The target was the SIS domain of glutamine--fructose-6-phosphate aminotransferase [isomerizing] from Campylobacter jejuni subsp. jejuni serotype O:2: VFDELNNEDLSQVDEITLCACGTSYHAAMASAYLFERIAKVKAKVEIASEFRYREAIIKKDSLFIVISQSGETADTLEALKIAKEQGAKTFAICNVDNSNIVRLAHLSLLTRAGIEKGVASTKAFATQVLTLWMLAIFMAQKRNL

The starting design was a three-helix minibinder of 63 residues: MTREEMRESFREMLPIAEELARAGPSDRDELIERLARLVFRAAGFEGGDPAGFVRVYREFFAQ

The site centred on a largely hydrophobic target helix bearing Ala126, Val129, Leu130, Thr131, Trp133, Met134, Ile137 and Phe138. Around it lay the target's Tyr33, Leu34, Arg37 and Ile38, which faced the first binder helix, and its Phe2 and a loop containing Arg112, Ile115 and Glu116, which faced the third. All structures described here, and all gains, losses and ties in binding, were computed rather than measured. Each round applied edits to the best design so far and was compared with it.

Round 1 introduced Phe53Ile/Gln63Leu, and computed binding went down. In the third binder helix, Phe53 had rested against the target's Arg112, Ile115, Glu116, Thr127 and Leu130, whereas isoleucine only grazed Leu130. At the binder's C-terminus, leucine lost the contacts that Gln63 had made with the target's Phe2 and Asn6. The shorter reach of isoleucine was a plausible cause, although either edit could have contributed.

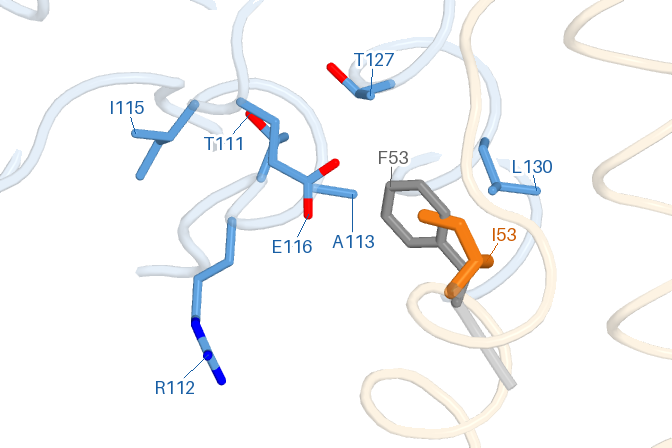
Phe53Ile near the target's Arg112, Ile115, Glu116 and Leu130, with the old side chain in gray, the new one in orange and target residues in blue. Here and below, any dashes link polar atoms that lie close in one sampled model; the discussion ignores those that don't recur across predictions.

The variant of round 2, Leu20Asp/Val39Phe/Gln63Glu, was a much poorer predicted binder. It could not be placed reliably on the target, so its contacts were unknown. Leu20, in the first binder helix, had covered the target's Met134 and Ile137, and Val39, in the second, had met Val129 and Leu130. A carboxylate and a bulky ring could each have disturbed these nonpolar patches, and the added charge at binder position 63 could not be judged separately.

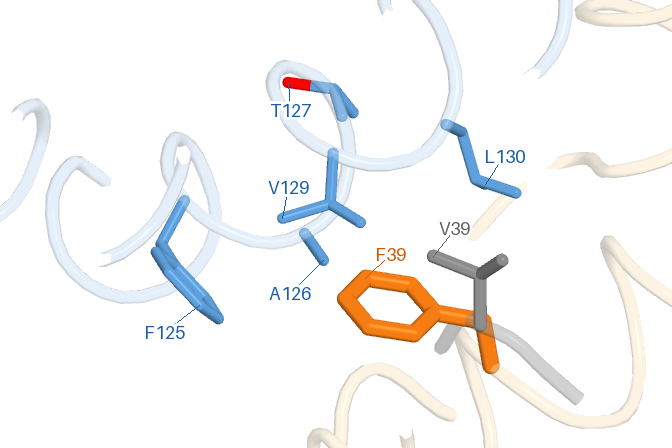
Val39Phe beside the target's Ala126, Val129 and Leu130.

In round 3, Met1Gln/Val39Phe was predicted to weaken binding greatly. Glutamine gave up the contact between the binder's N-terminus and the target's Phe125. Phe39 still touched the target's Val129 and Leu130, but the binder's nearby Leu35 and Ala36 lost Trp133 and Leu130, respectively. This suggested that the ring wedged the second helix away from the surface.

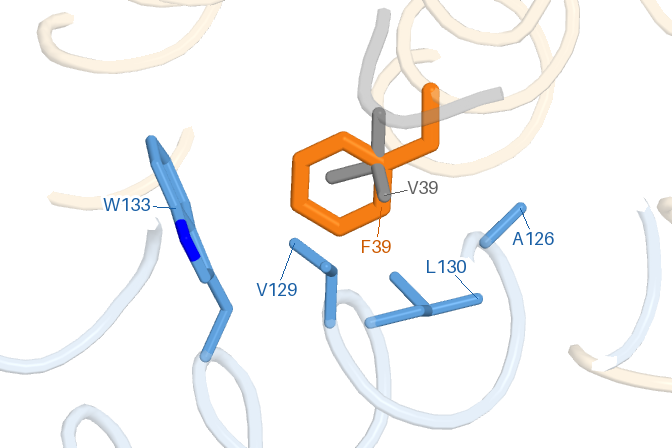
Val39Phe among the target's Val129, Leu130 and Trp133.

With Leu14Trp/Arg28His in round 4, the modelled interface deteriorated sharply. In the first binder helix, tryptophan kept the contacts of Leu14 with the target's Arg37 and Ile38 and added Tyr33 and Leu34. Binder residue 28, in the second helix, only brushed the target's Gln141 in either form. The contacts did not readily explain so large a decline, although the binder's Phe53 lost the target's Arg112, perhaps because the indole shifted the pose.

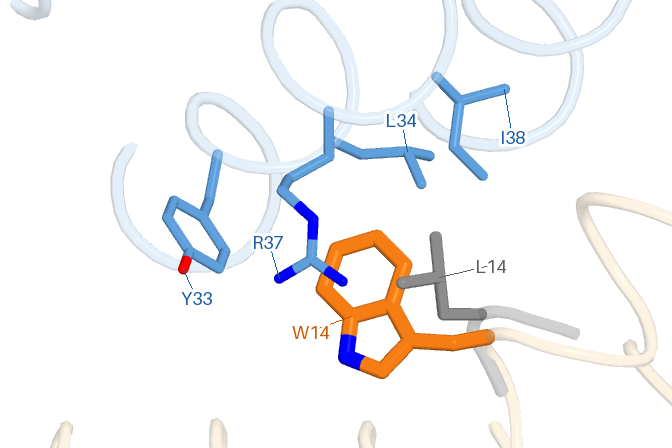
Leu14Trp beside the target's Tyr33, Leu34, Arg37 and Ile38.

Round 5 tested Val39Ile/Phe60Leu, and predicted binding was stronger. Isoleucine retained the target's Val129 and Leu130 and also reached Trp133, extending the packing while remaining branched like valine. Near the end of the third binder helix, Leu60 kept the target's Phe2, Met134 and Phe138 but gave up Leu5, Leu109 and Leu135. The smaller residue may have fitted more easily, though neither edit was tested alone. This variant became the best design so far.

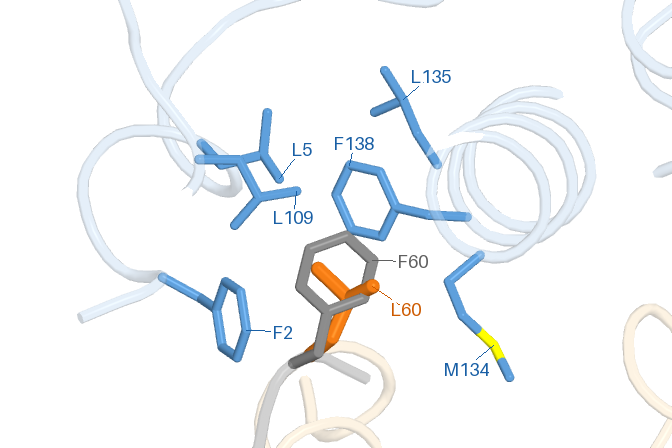
Phe60Leu among the target's Phe2, Leu5, Leu109, Met134, Leu135 and Phe138.

Met6Ala, in round 6, left computed binding essentially unchanged. Early in the first binder helix, methionine had touched the target's Ala30 and Phe125, while alanine touched Met29 and Ala30. The long side chain therefore appeared to contribute little. The edit was not carried forward.

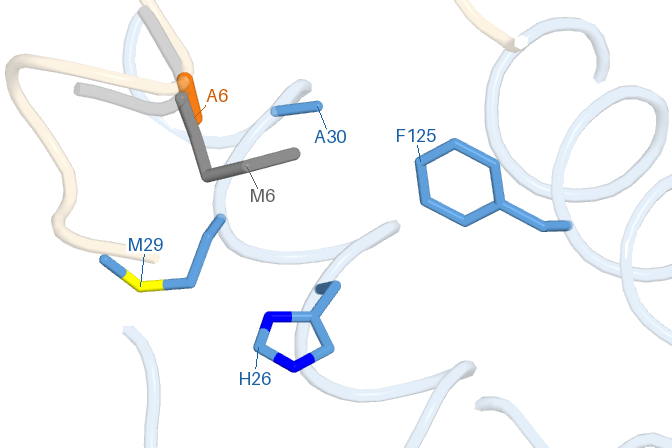
Met6Ala near the target's Met29, Ala30 and Phe125.

Round 7 altered the loop after the second binder helix with Phe45Leu/Gly48Ala, giving a poorer predicted binder. Leucine met the same target residues as Phe45, namely Thr122, Lys123 and Ala126, and alanine lost the marginal contact of Gly48 with the target's Glu116. Leucine may have covered this patch less fully than a ring, but the contacts were too similar to settle the cause.

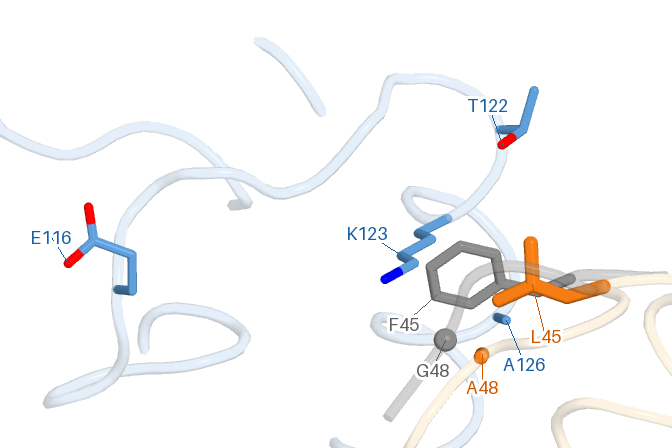
Phe45Leu/Gly48Ala near the target's Glu116, Thr122, Lys123 and Ala126.

Computed binding went down steeply with Phe40Asp/Leu60Phe in round 8. No dependable model of the complex emerged. Phe40, in the second binder helix, had lain over the target's Ala126, Thr127 and Leu130, where aspartate would pay to shed its water with no positive partner among them. Because the starting design had accommodated Phe60, the aspartate was the likelier cause.

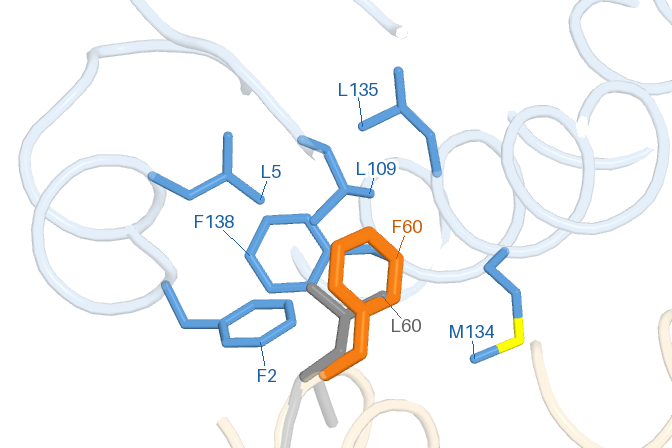
Leu60Phe among the target's Phe2, Leu5, Met134 and Phe138.

In round 9, Ala42Arg/Gly48Ala/Phe53Tyr was predicted to strengthen binding. The binder's Tyr53 kept the ring's packing against the target's Arg112 and Leu130 and added a hydrogen bond to the Arg112 backbone. Neither Arg42, in the second binder helix, nor Ala48 held a lasting contact with the target, although the binder's Ile32 now reached Met134. The new hydrogen bond was the most direct explanation, but it was not isolated. All three edits were carried forward, and the presence of Gly48Ala here made Phe45Leu the more probable liability in round 7.

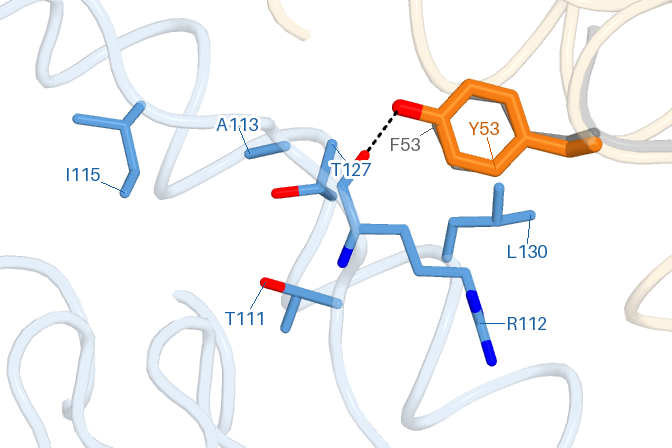
Phe53Tyr beside the target's Arg112, Ile115, Thr127 and Leu130.

Round 10 brought Arg7Ile/Tyr57Phe, and predicted binding was weaker. In the third binder helix, Tyr57 had lain against the target's Leu130 and Met134 while hydrogen bonding to Thr131. Phenylalanine preserved the packing but, lacking the hydroxyl, probably left that threonine without a polar partner. Binder residue 7 also moved from the target's Tyr33 to His26, Met29 and Ala30, with other contacts of the first helix rearranged, so the cost may have been shared.

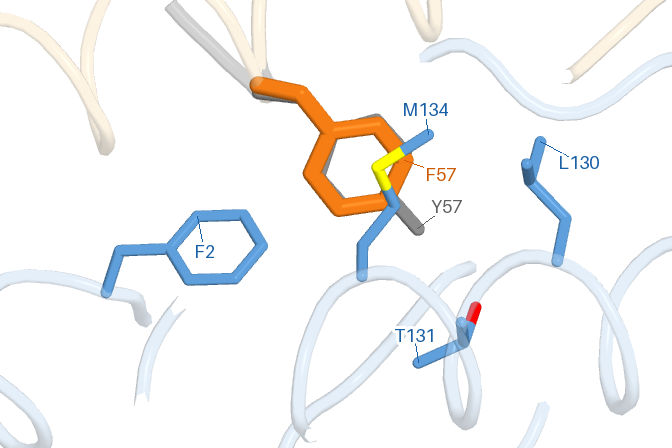
Tyr57Phe beside the target's Leu130, Thr131 and Met134.

Met13Tyr/Tyr57Leu, tried in round 11, made a far poorer predicted binder. In the first binder helix, Tyr13 stayed on the target's Trp133, as methionine had. Leu57 retained the target's Leu130 and Met134 but could not hydrogen bond to Thr131. The binder's Tyr53 and Val56 also parted from the target's Arg112, breaking the backbone hydrogen bond, which suggested that Tyr57 had helped to position the third helix.

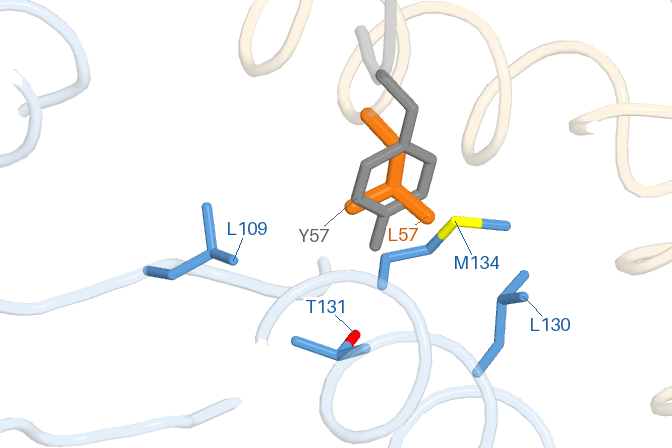
Tyr57Leu beside the target's Leu130, Thr131 and Met134.

Round 12 combined Phe40Asp/Tyr57Phe, and computed binding went down by a wide margin. As in round 8, the binder's placement was too uncertain to yield contacts. Tyr57Phe had still allowed a defined complex in round 10, so the evidence again pointed to a charge in place of the ring that had covered the target's Ala126, Thr127 and Leu130.

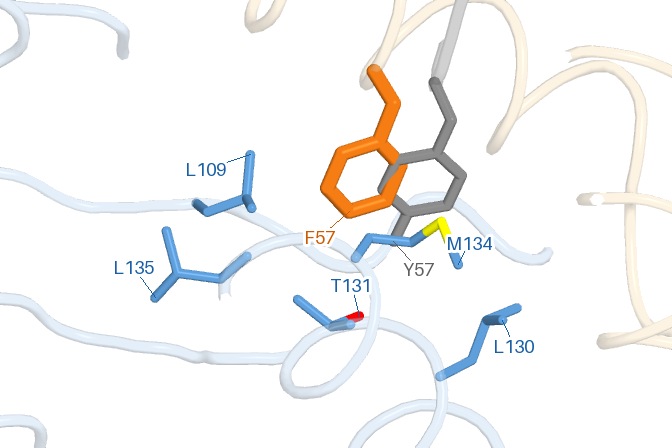
Tyr57Phe near the target's Leu130, Thr131, Met134 and Leu135.

The edits of round 13, Ala21Pro/Ile39Leu/Leu60Ile, were predicted to weaken binding severely. Pro21 pressed more closely than alanine on the target's Ile137, Ala140 and Gln141, but proline lacks the amide hydrogen that supports a helix and may have distorted the end of the first one. Leu39 kept the same partners as isoleucine, whereas Ile60 lost the target's Met134, as did the binder's Leu20 and Leu35. Poorer coverage of that methionine was a plausible cause, though no single edit could be blamed.

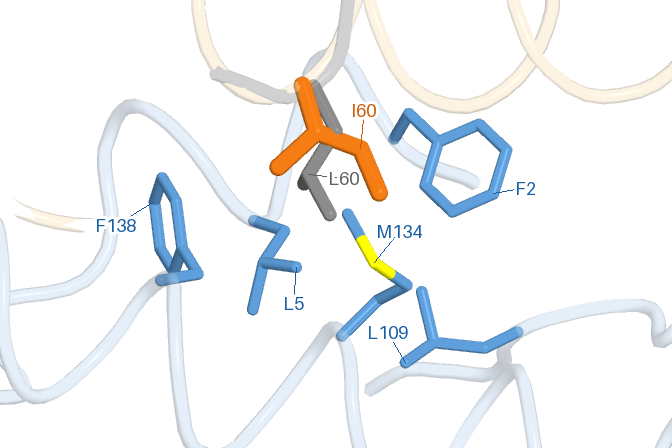
Leu60Ile near the target's Phe2, Met134 and Phe138.

Predicted binding was much weaker for Leu20Met/Tyr57Pro in round 14. The binder's Met20 still covered the target's Met134 and Ile137, although a backbone hydrogen bond to Gln141 disappeared. Pro57 touched the target's Leu130 and Met134 but lost the bond to Thr131, like the other replacements modelled there. A proline within the third helix probably strained its backbone as well.

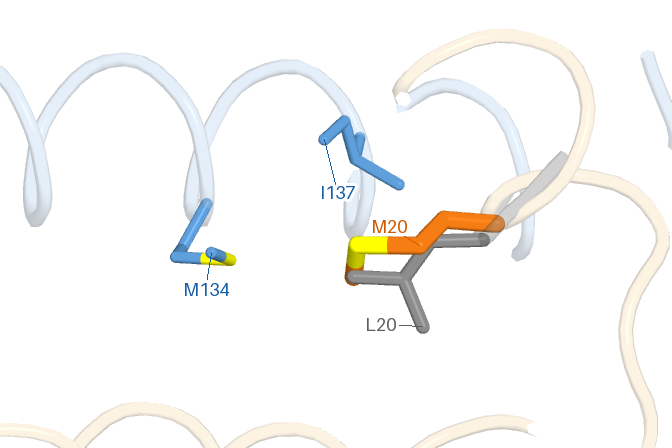
Leu20Met beside the target's Met134 and Ile137.

In round 15 the edit was Pro15Glu, and the modelled interface improved. Neither residue at this position of the first binder helix made steady contact with the target. However, the binder's Phe10 and Leu14 gained the target's Tyr33, and Leu14 also reached Trp133, while the binder's Arg3 and Met6 withdrew from the region of His26 and Met29. Removing a mid-helix proline plausibly let the helix settle better against these aromatic residues. The edit was kept.

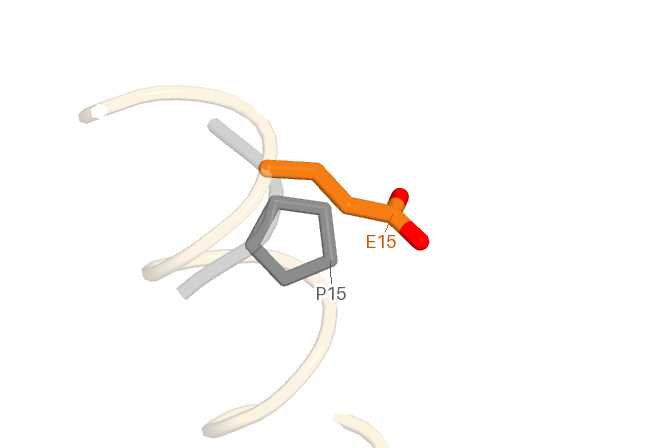
Pro15Glu, with no target residue near enough to be drawn.

With Leu14Ile/Glu18Ala/Phe40Trp in round 16, computed binding went down. The binder's Ile14 retained the target's Tyr33 and Trp133 and added Arg37, while Trp40 kept the partners of phenylalanine and added Glu116. In the first binder helix, however, Glu18 had formed a salt bridge with the target's Arg37 and rested on Ile38, whereas alanine only skimmed Ile38. The lost charge pair was the most evident cost, although the other edits may also have fitted poorly.

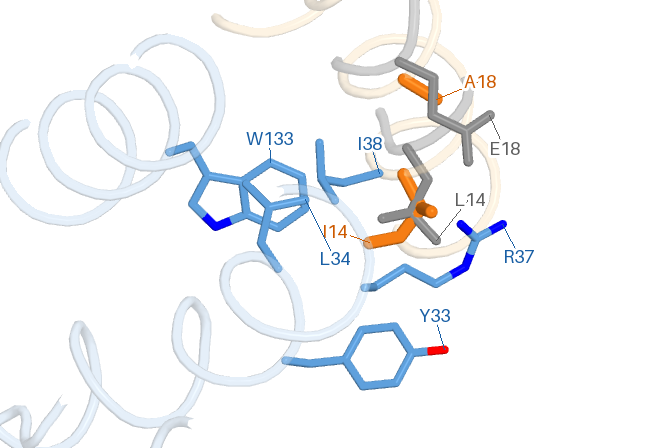
Leu14Ile/Glu18Ala beside the target's Tyr33, Arg37, Ile38 and Trp133.

The best design overall came from round 15 and carried Pro15Glu/Val39Ile/Ala42Arg/Gly48Ala/Phe53Tyr/Phe60Leu. It was a far better predicted binder than the starting design, and its interface was modelled with confidence.

Its sequence was: MTREEMRESFREMLEIAEELARAGPSDRDELIERLARLIFRRAGFEGADPAGYVRVYRELFAQ

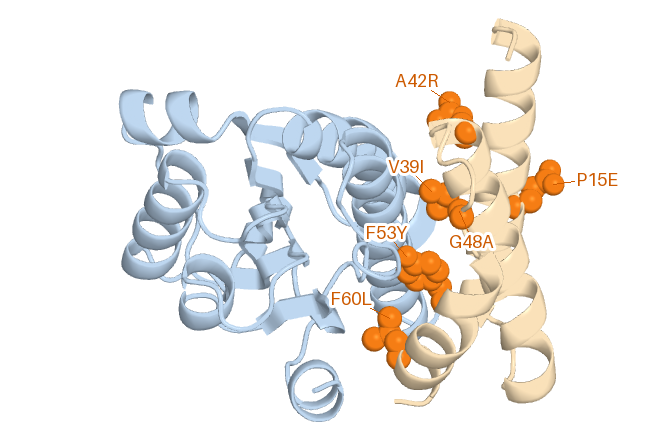
The whole final complex, with the target in pale blue, the binder in pale orange and the side chains that differ from the start as orange spheres.

Taken together, the predictions favored close nonpolar coverage of the target helix from Ala126 to Phe138. The binder supplied this through Phe10, Met13 and Leu14 at Trp133, Leu20 and Leu35 at Met134, Ile39 at Val129 and Leu130, Phe40 and Phe45 around Ala126, and Leu60 and Phe61 at Met134 and Phe138. Medium-sized aliphatic side chains suited binder positions 14, 20, 39 and 60, and phenylalanine suited 40 and 45, whereas position 6 tolerated alanine. The favored polar contacts were those of the binder's Tyr53 with the target's Arg112 backbone, Tyr57 with Thr131, and Glu18 with Arg37.

Although most of these preferences were inferred from combined edits, the predictions argued against aspartate at binder positions 20 and 40, large rings at 14 and 39, removal of the ring at 53 or the hydroxyl at 57, and proline within the helices, even at a position that did not touch the target.